The starting design was a 92-residue helical minibinder with no clear place to sit: modelling could not settle on a pose for it against its target, a mitochondrial import inner membrane translocase subunit from diatoms (Bacillariophyta).

Starting binder: SAREQKEREFEARLAARLIARRVLDKSFSRADMLSLFELLLRQLFRRDGARTRSERRRRVEEFLDEASDDLTDDEYEAVKEFAEEFLARQSD

Target, possibly a single domain of the full protein: MDASALASLTPEQKQAVMMQAQEQANQQVMTAMVESMTEKCFEKCAGVQGDRLDSKEQACLASCQDRFLDVRKAVQDSLEKRQGGM

Folding the sequences together gives this model.
């Protein structure tokens, strides 16, 4: 398929291609985020004994995840403010 | 091992909270959330040897029960909806 055939896409076709690319990028971001949170928070929170999480470890997980997400939100808010605050 | 089991429980709880929060704030599309949920459930099924549709449903129900303490009613229903949709896509 040559470049001129791709350039002839309708607005609806172009929008669909853009949405699919955005969805793929979002999936990659989410996968990386889950892997990063699991790695960092498990190392911080898990004790060496037992095969189940006790209540202290569960609270640590929740706090660690909330902190991770708060930092990410603060960064996103800061970027939006710079981009939109002109 | 006992540590591996603990890590899998940790991941399940973390993932359920993430899914519920993202669904409710609409940060990610439905397709993205299903893909994430699929990733997490595949890990659980592999660990537990859940191979039939019935075994996978049982494990999903246990996952939801384990996560319910961390979720509001609305968050729980959202995660459950994704779990049921994922199970409907599974073949034996």

All structures and binding effects described here were computed, and none was tested by experiment. Each design was made by mutating the working design, meaning the best binder up to that point.

The first design changed glutamate 7 to proline in the binder's first helix, and its predicted affinity fell relative to the start. Neither version had a reliable pose, so contacts could not explain the drop. Proline lacks the backbone NH that a helix uses for hydrogen bonding, and it may have disturbed this one.

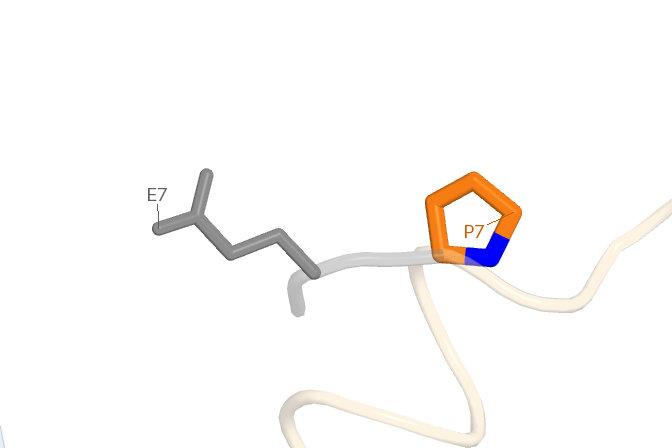
Glutamate 7 to proline, with the old binder overlaid on the new pose; close-ups show old side chains in gray, new ones in orange and target residues in blue, though none is near enough here. In every panel, a dashed line is a polar contact in that particular model; the description keeps to bonds found in a majority of the models.

A binder with glutamate 7 to leucine, phenylalanine 10 to alanine and leucine 39 to valine was predicted to be a stronger hit than the start. A defined pose emerged, with Leu7 and Ala10 of the first helix against the target's Phe42, and Val39 of the second helix against the target's Thr31. An aromatic ring plausibly made a better neighbour for leucine and a small alanine than for a carboxylate and another bulky ring, although no mutation could be credited alone. This became the working design.

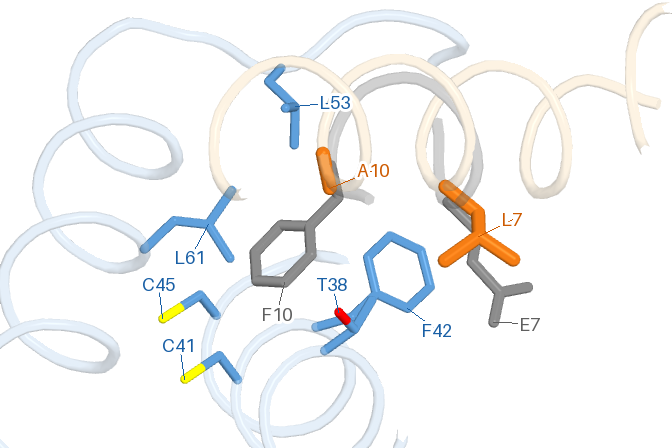
Phenylalanine 10 to alanine and glutamate 7 to leucine, with target Thr38, Phe42, Leu53 and Leu61.

For leucine 14 to alanine, the model expected binding to fall. Leu14, in the first helix, had nestled among the target's Thr38, Leu61 and Gln65, with a backbone hydrogen bond to Gln65. With alanine, the binder could no longer be placed reliably. Since nothing else changed, the leucine's nonpolar bulk probably helped anchor the helix.

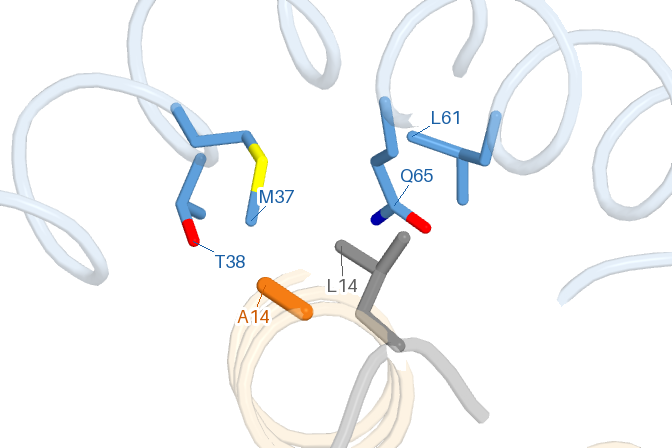
Leucine 14 to alanine, with target Met37, Thr38, Leu61 and Gln65.

With leucine 7 to methionine and arginine 21 to asparagine in place, the modelled binder appeared to underperform the working design. Met7 still lay against the target's Phe42, but the short, neutral Asn21 could not replace the salt bridge from Arg21 to the target's Asp66. Binder Leu14 and Arg17 gained packing on target Met37 and Gln65 respectively, while binder Ala10 and Leu40 lost theirs on target Phe42 and Val34. The missing charge pair was a likely contributor.

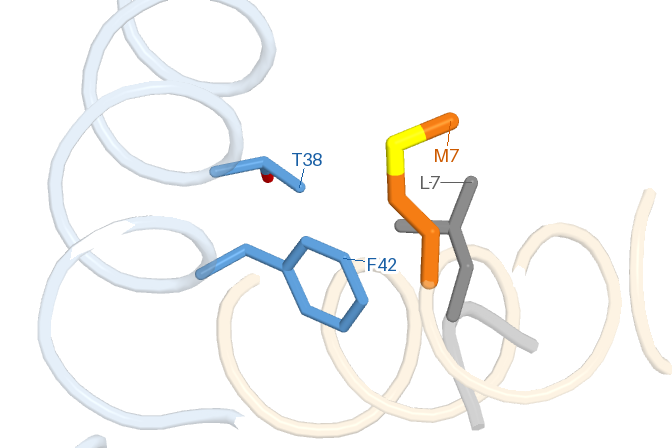
Leucine 7 to methionine, beside target Thr38 and Phe42.

With arginine 13 to histidine and leucine 18 to tyrosine, predicted affinity stayed about where it was. His13 kept the contact with the target's Gln58, and Tyr18 packed against the target's Met30, Met33 and Leu69, whereas leucine had only grazed the surface. Binder Glu11 and Ser35 also picked up contacts with target Thr38 and Gln27 respectively. The extra contact brought no clear advantage, and the working design was kept.

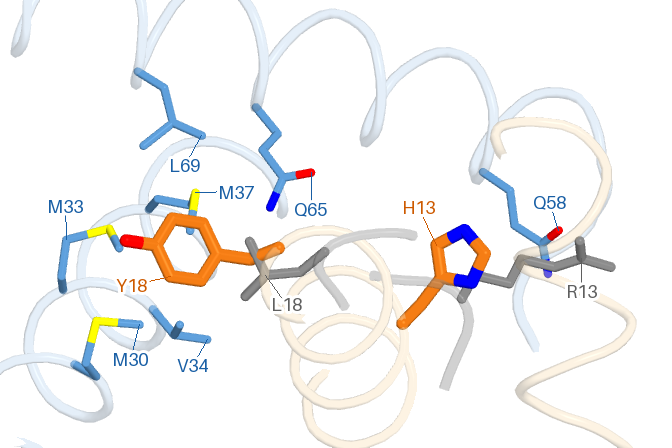
Leucine 18 to tyrosine and arginine 13 to histidine, with target Met30, Met33, Gln58 and Leu69.

For the variant carrying arginine 3 to glutamine, leucine 18 to glutamine and aspartate 32 to phenylalanine, computed affinity fell far below that of the working design. No dependable pose remained. Arg3 had lain against the target's Phe42 and hydrogen bonded to the backbone of its Gly47, while Leu18 and the second helix's Asp32 had made only glancing contact. Losing arginine's reach may have mattered, as may putting a polar group near the target's Val34 and Leu69.

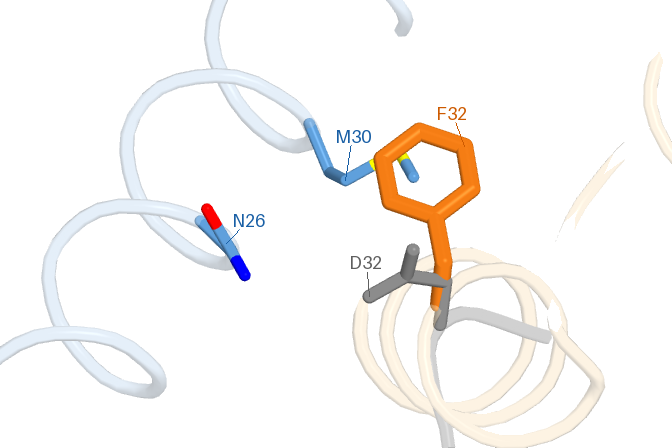
Aspartate 32 to phenylalanine, overlaid on the earlier pose near target Asn26 and Met30.

A binder with lysine 6 to arginine, glutamate 9 to lysine and arginine 21 to valine was predicted to be a far weaker hit. Lys6 had fitted against a target loop, hydrogen bonding to the backbone of Gly47 and Gln49, and had formed a salt bridge with the target's Glu57. Glu9 had bonded to the backbone of target Leu53, and Arg21 had paired with target Asp66. Reshaping one charged group, reversing another and removing a third probably undid this polar network, and the pose became uncertain.

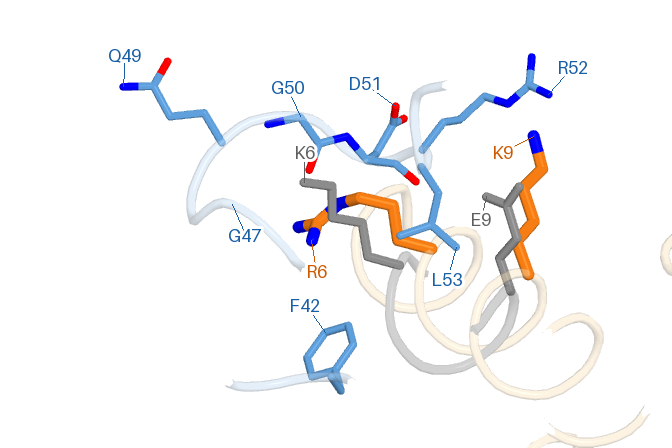
Lysine 6 to arginine and glutamate 9 to lysine, overlaid on the earlier pose by target Phe42, Gly47, Gln49, Arg52 and Leu53.

For alanine 2 to aspartate with aspartate 32 to isoleucine, the model expected binding to fall sharply. Ala2, at the start of the first helix, had rested on the target's Asp51, and Asp32 had just brushed the target's Met30. The variant had no settled pose. Repulsion between the new Asp2 and target Asp51 was a reasonable explanation, though the mutation at position 32 could have shared the blame.

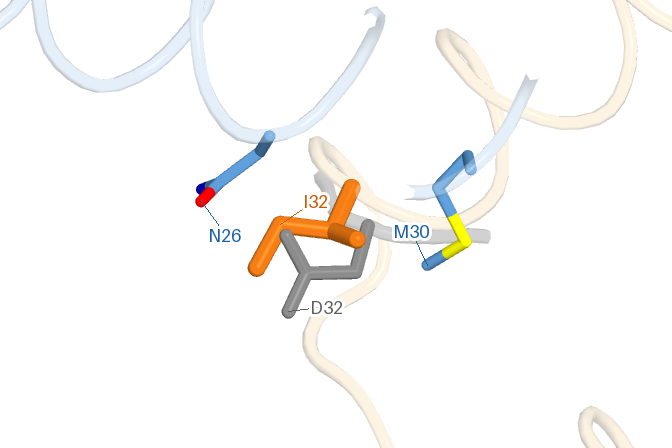
Aspartate 32 to isoleucine, overlaid on the earlier pose near target Asn26 and Met30.

With arginine 17 to glutamine, leucine 40 to tryptophan and arginine 42 to lysine in place, the binder was predicted to underperform the working design. Gln17 gave up arginine's salt bridge to the target's Asp66 and most of its contact with the target's Ala62. In the second helix, Trp40 only skimmed target Val34, where leucine had packed, Lys42 made no lasting contact, and Val39 came away from target Thr31. Both the lost charge and a poorer fit may have counted.

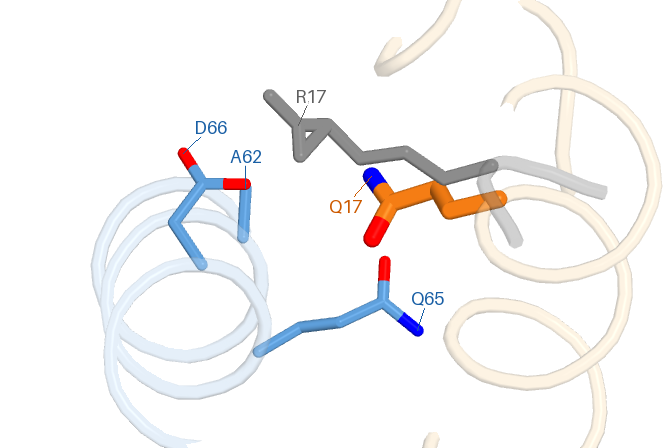
Arginine 17 to glutamine, with target Ala62, Gln65 and Asp66.

With phenylalanine 28 to leucine and serine 35 to methionine, the binder's predicted affinity rose. Ser35, in the second helix, had scarcely reached the target, but the longer, flexible methionine lay along the target's Asn26, Gln27 and Met30. Position 28, in a binder loop, made no persistent contact before or after. The contacts therefore pointed to Met35, although it was never tried alone. Both mutations passed into the working design.

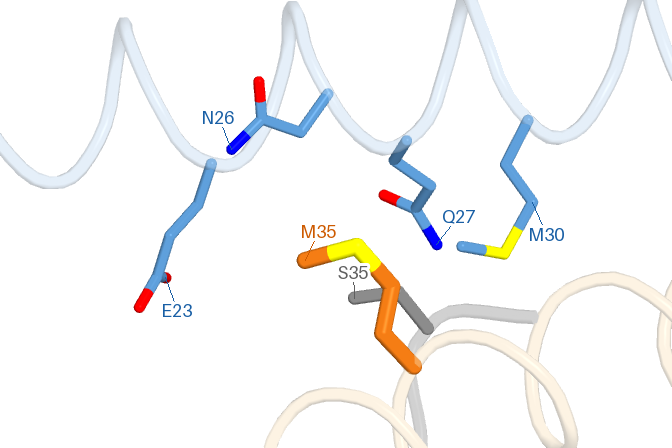
Serine 35 to methionine, with target Glu23, Asn26, Gln27 and Met30.

For the variant with alanine 2 to glutamate, leucine 14 to lysine and leucine 36 to methionine, modelled affinity dropped steeply relative to the new working design. It could not be placed with confidence. Lysine brought a charge to the spot where Leu14 had packed against target Thr38 and Leu61, and glutamate put an acid where Ala2 had met target Asp51. Either seemed more disruptive than the conservative replacement of Leu36, which had contacted target Met30.

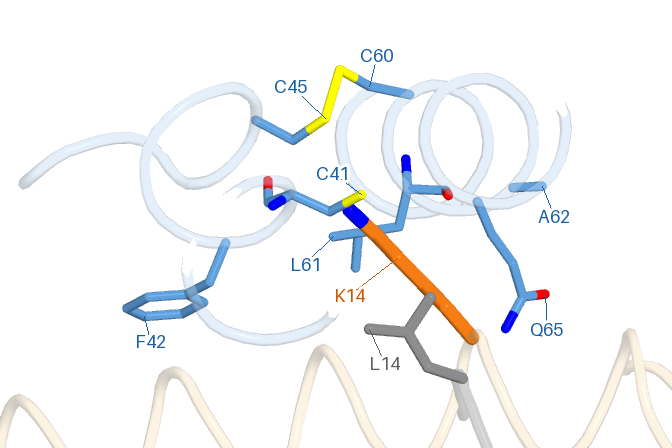
Leucine 14 to lysine, overlaid on the earlier pose with target Phe42, Leu61, Ala62 and Gln65.

A binder with alanine 2 to asparagine, alanine 10 to phenylalanine and arginine 13 to tyrosine was computed to be a much weaker hit. It kept a pose, with Asn2 against target Gly50 and Asp51, Phe10 against target Thr38, Phe42 and Leu61, and Tyr13 against target Gln58. Despite some gains elsewhere, Leu14 lost its packing on target Leu61 and Gln65, and Arg3 lost its hydrogen bond to target Gly47. The restored ring at position 10 may have wedged the first helix out of its seat.

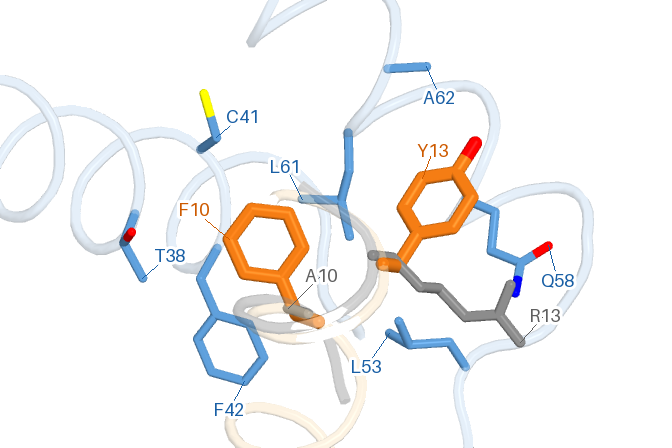
Alanine 10 to phenylalanine and arginine 13 to tyrosine, with target Thr38, Phe42, Gln58 and Leu61.

For arginine 3 to methionine, leucine 14 to arginine and aspartate 70 to leucine, the model expected a large fall in binding. No clear pose survived. Methionine could not supply arginine's side-chain hydrogen bond to the target's Gly47, and burying a charge in place of Leu14 was likely to be costly. Asp70, in the third helix, had made only marginal contact with the target's Gln58.

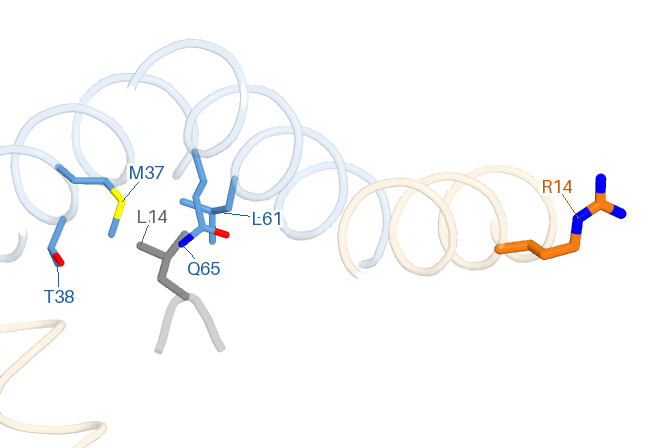
Leucine 14 to arginine, overlaid on the earlier pose with target Met37, Thr38, Leu61 and Gln65.

With lysine 6 to aspartate, arginine 17 to tyrosine and glutamine 43 to leucine in place, the modelled binder appeared to trail the working design by a wide margin. Lys6 and Arg17 had formed salt bridges with the target's Glu57 and Asp66 respectively, while Gln43 had lightly touched the target's Val34, Glu35 and Thr38. The pose became unreliable, plausibly because both positive charges were gone and an acid now stood where lysine had met the target's loop.

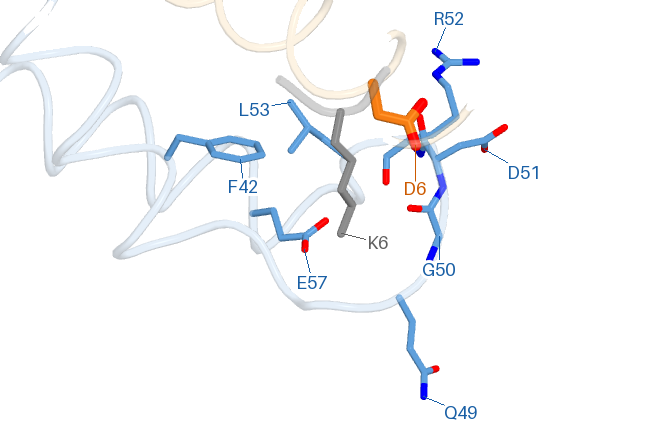
Lysine 6 to aspartate, overlaid on the earlier pose with target Phe42, Gln49, Asp51 and Glu57.

With alanine 2 to valine and leucine 18 to isoleucine, predicted affinity fell. Val2 still touched the target's Asp51, and Ile18 packed against the target's Met37 and Gln65 more closely than leucine had, so the contacts did not explain the result. Both new residues branch at the beta carbon, a shape that generally suits helices less well.

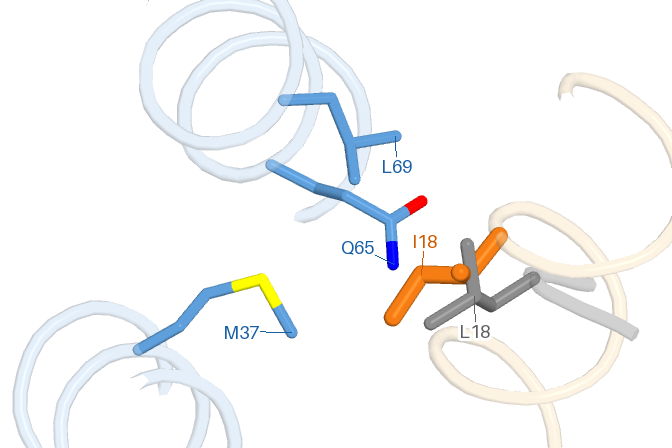
Leucine 18 to isoleucine, with target Met37, Gln65 and Leu69.

For the variant with alanine 2 to glutamate and lysine 26 to glycine, computed affinity sank far below that of the working design. The binder lost its defined placement. Lys26 had sat in a loop without stable target contact, so suspicion again fell on an acid beside the target's Asp51, although glycine might also have loosened the binder's loop.

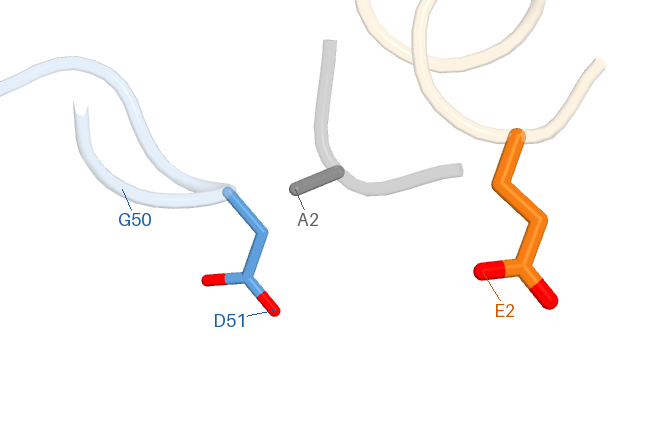
Alanine 2 to glutamate, overlaid on the earlier pose beside target Gly50 and Asp51.

A binder with alanine 2 to glutamate, arginine 17 to lysine and arginine 21 to tyrosine was predicted to be a far weaker hit. Both arginines had paired with the target's Asp66, and Arg17 had also hydrogen bonded to the target's Gln65 and the backbone of its Ala62. Lysine kept the charge but offered less scope for hydrogen bonding, and tyrosine had no charge. No trustworthy pose was found, but with Glu2 also present, the cost of replacing the arginines could not be separated out.

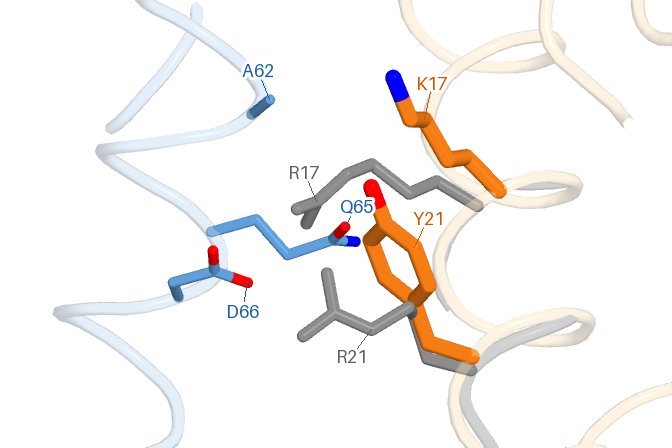
Arginine 17 to lysine and arginine 21 to tyrosine, overlaid on the earlier pose with target Ala62, Gln65 and Asp66.

For leucine 14 to serine, leucine 36 to tyrosine and leucine 40 to tyrosine, the model expected binding to fall heavily. Small, polar serine took away the bulk that had met the target's Thr38, Leu61 and Gln65, while large rings replaced the leucines resting on the target's Met30 and Val34. The binder had no convincing pose, probably because the nonpolar fit of both helices had been altered at once.

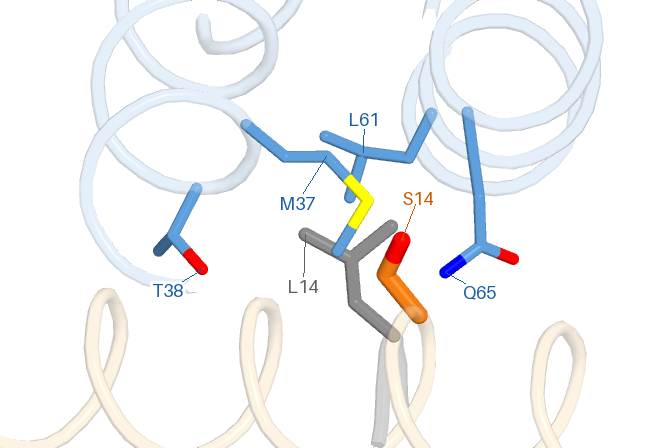
Leucine 14 to serine, overlaid on the earlier pose with target Met37, Thr38, Leu61 and Gln65.

With glutamate 66 to lysine in place, the binder was predicted to outbind the working design. This position, in the binder's third helix, had no sustained target contact with either side chain. Elsewhere, Lys6 gained packing on the target's Ala46, and Gln43 gained a hydrogen bond to the target's Thr38. The benefit was presumably indirect, perhaps a small shift in the helices or a better overall charge for a site with several acidic residues. The mutation was kept.

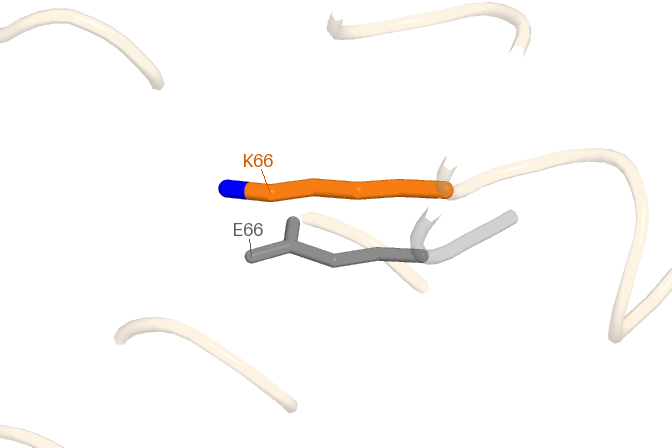
Glutamate 66 to lysine, with no target residue close enough to be drawn.

That design was the best overall, with a confidently modelled interface and far better predicted binding than the start. It carried glutamate 7 to leucine, phenylalanine 10 to alanine, phenylalanine 28 to leucine, serine 35 to methionine, leucine 39 to valine and glutamate 66 to lysine.

Final binder: SAREQKLREAEARLAARLIARRVLDKSLSRADMLMLFEVLLRQLFRRDGARTRSERRRRVEEFLDKASDDLTDDEYEAVKEFAEEFLARQSD

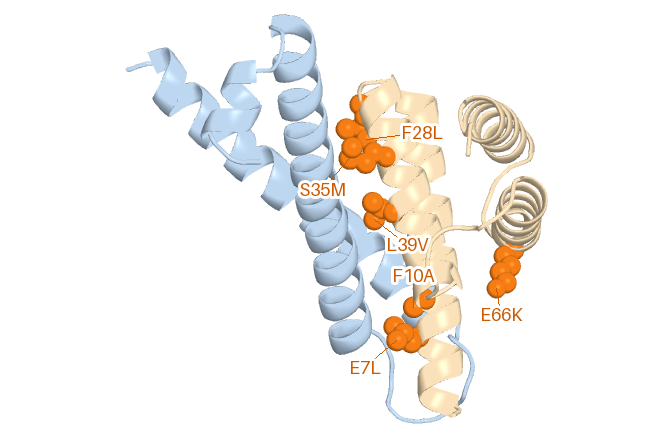
The whole final complex, with the target in pale blue, the binder in pale orange and side chains that differ from the start as orange spheres.

The predictions favored a binder whose first helix offered this target a nonpolar centre with charged residues on either side. In the centre, Leu7 and a small Ala10 met the target's Phe42, and Leu14 fitted among the target's Thr38, Leu61 and Gln65. On one side, Arg3, Lys6 and Glu9 hydrogen bonded to the backbone of the target's loop, with Lys6 and Glu9 also pairing with target Glu57 and Arg52 respectively, and a small, neutral Ala2 lay beside target Asp51. On the other, Arg17 and Arg21 converged on target Asp66.

On the second helix, the predictions favored nonaromatic, hydrophobic side chains: Met35, Leu36, Val39 and Leu40 covered the target helix around Met30 and Val34, and Gln43 added a hydrogen bond to target Thr38. Away from the interface, lysine was preferred to glutamate at binder position 66.

They disfavored a small or charged residue at binder position 14, proline at 7, an acid at 2, large rings at 10, 36 or 40, and replacement of the basic residues at 3, 6, 17 and 21. Of these, only alanine at 14 and proline at 7 were tried alone, so the rest were inferences from combined mutations. Added contact did not reliably improve predicted binding, and every design that gave up the Leu14 packing or an established salt bridge fared worse.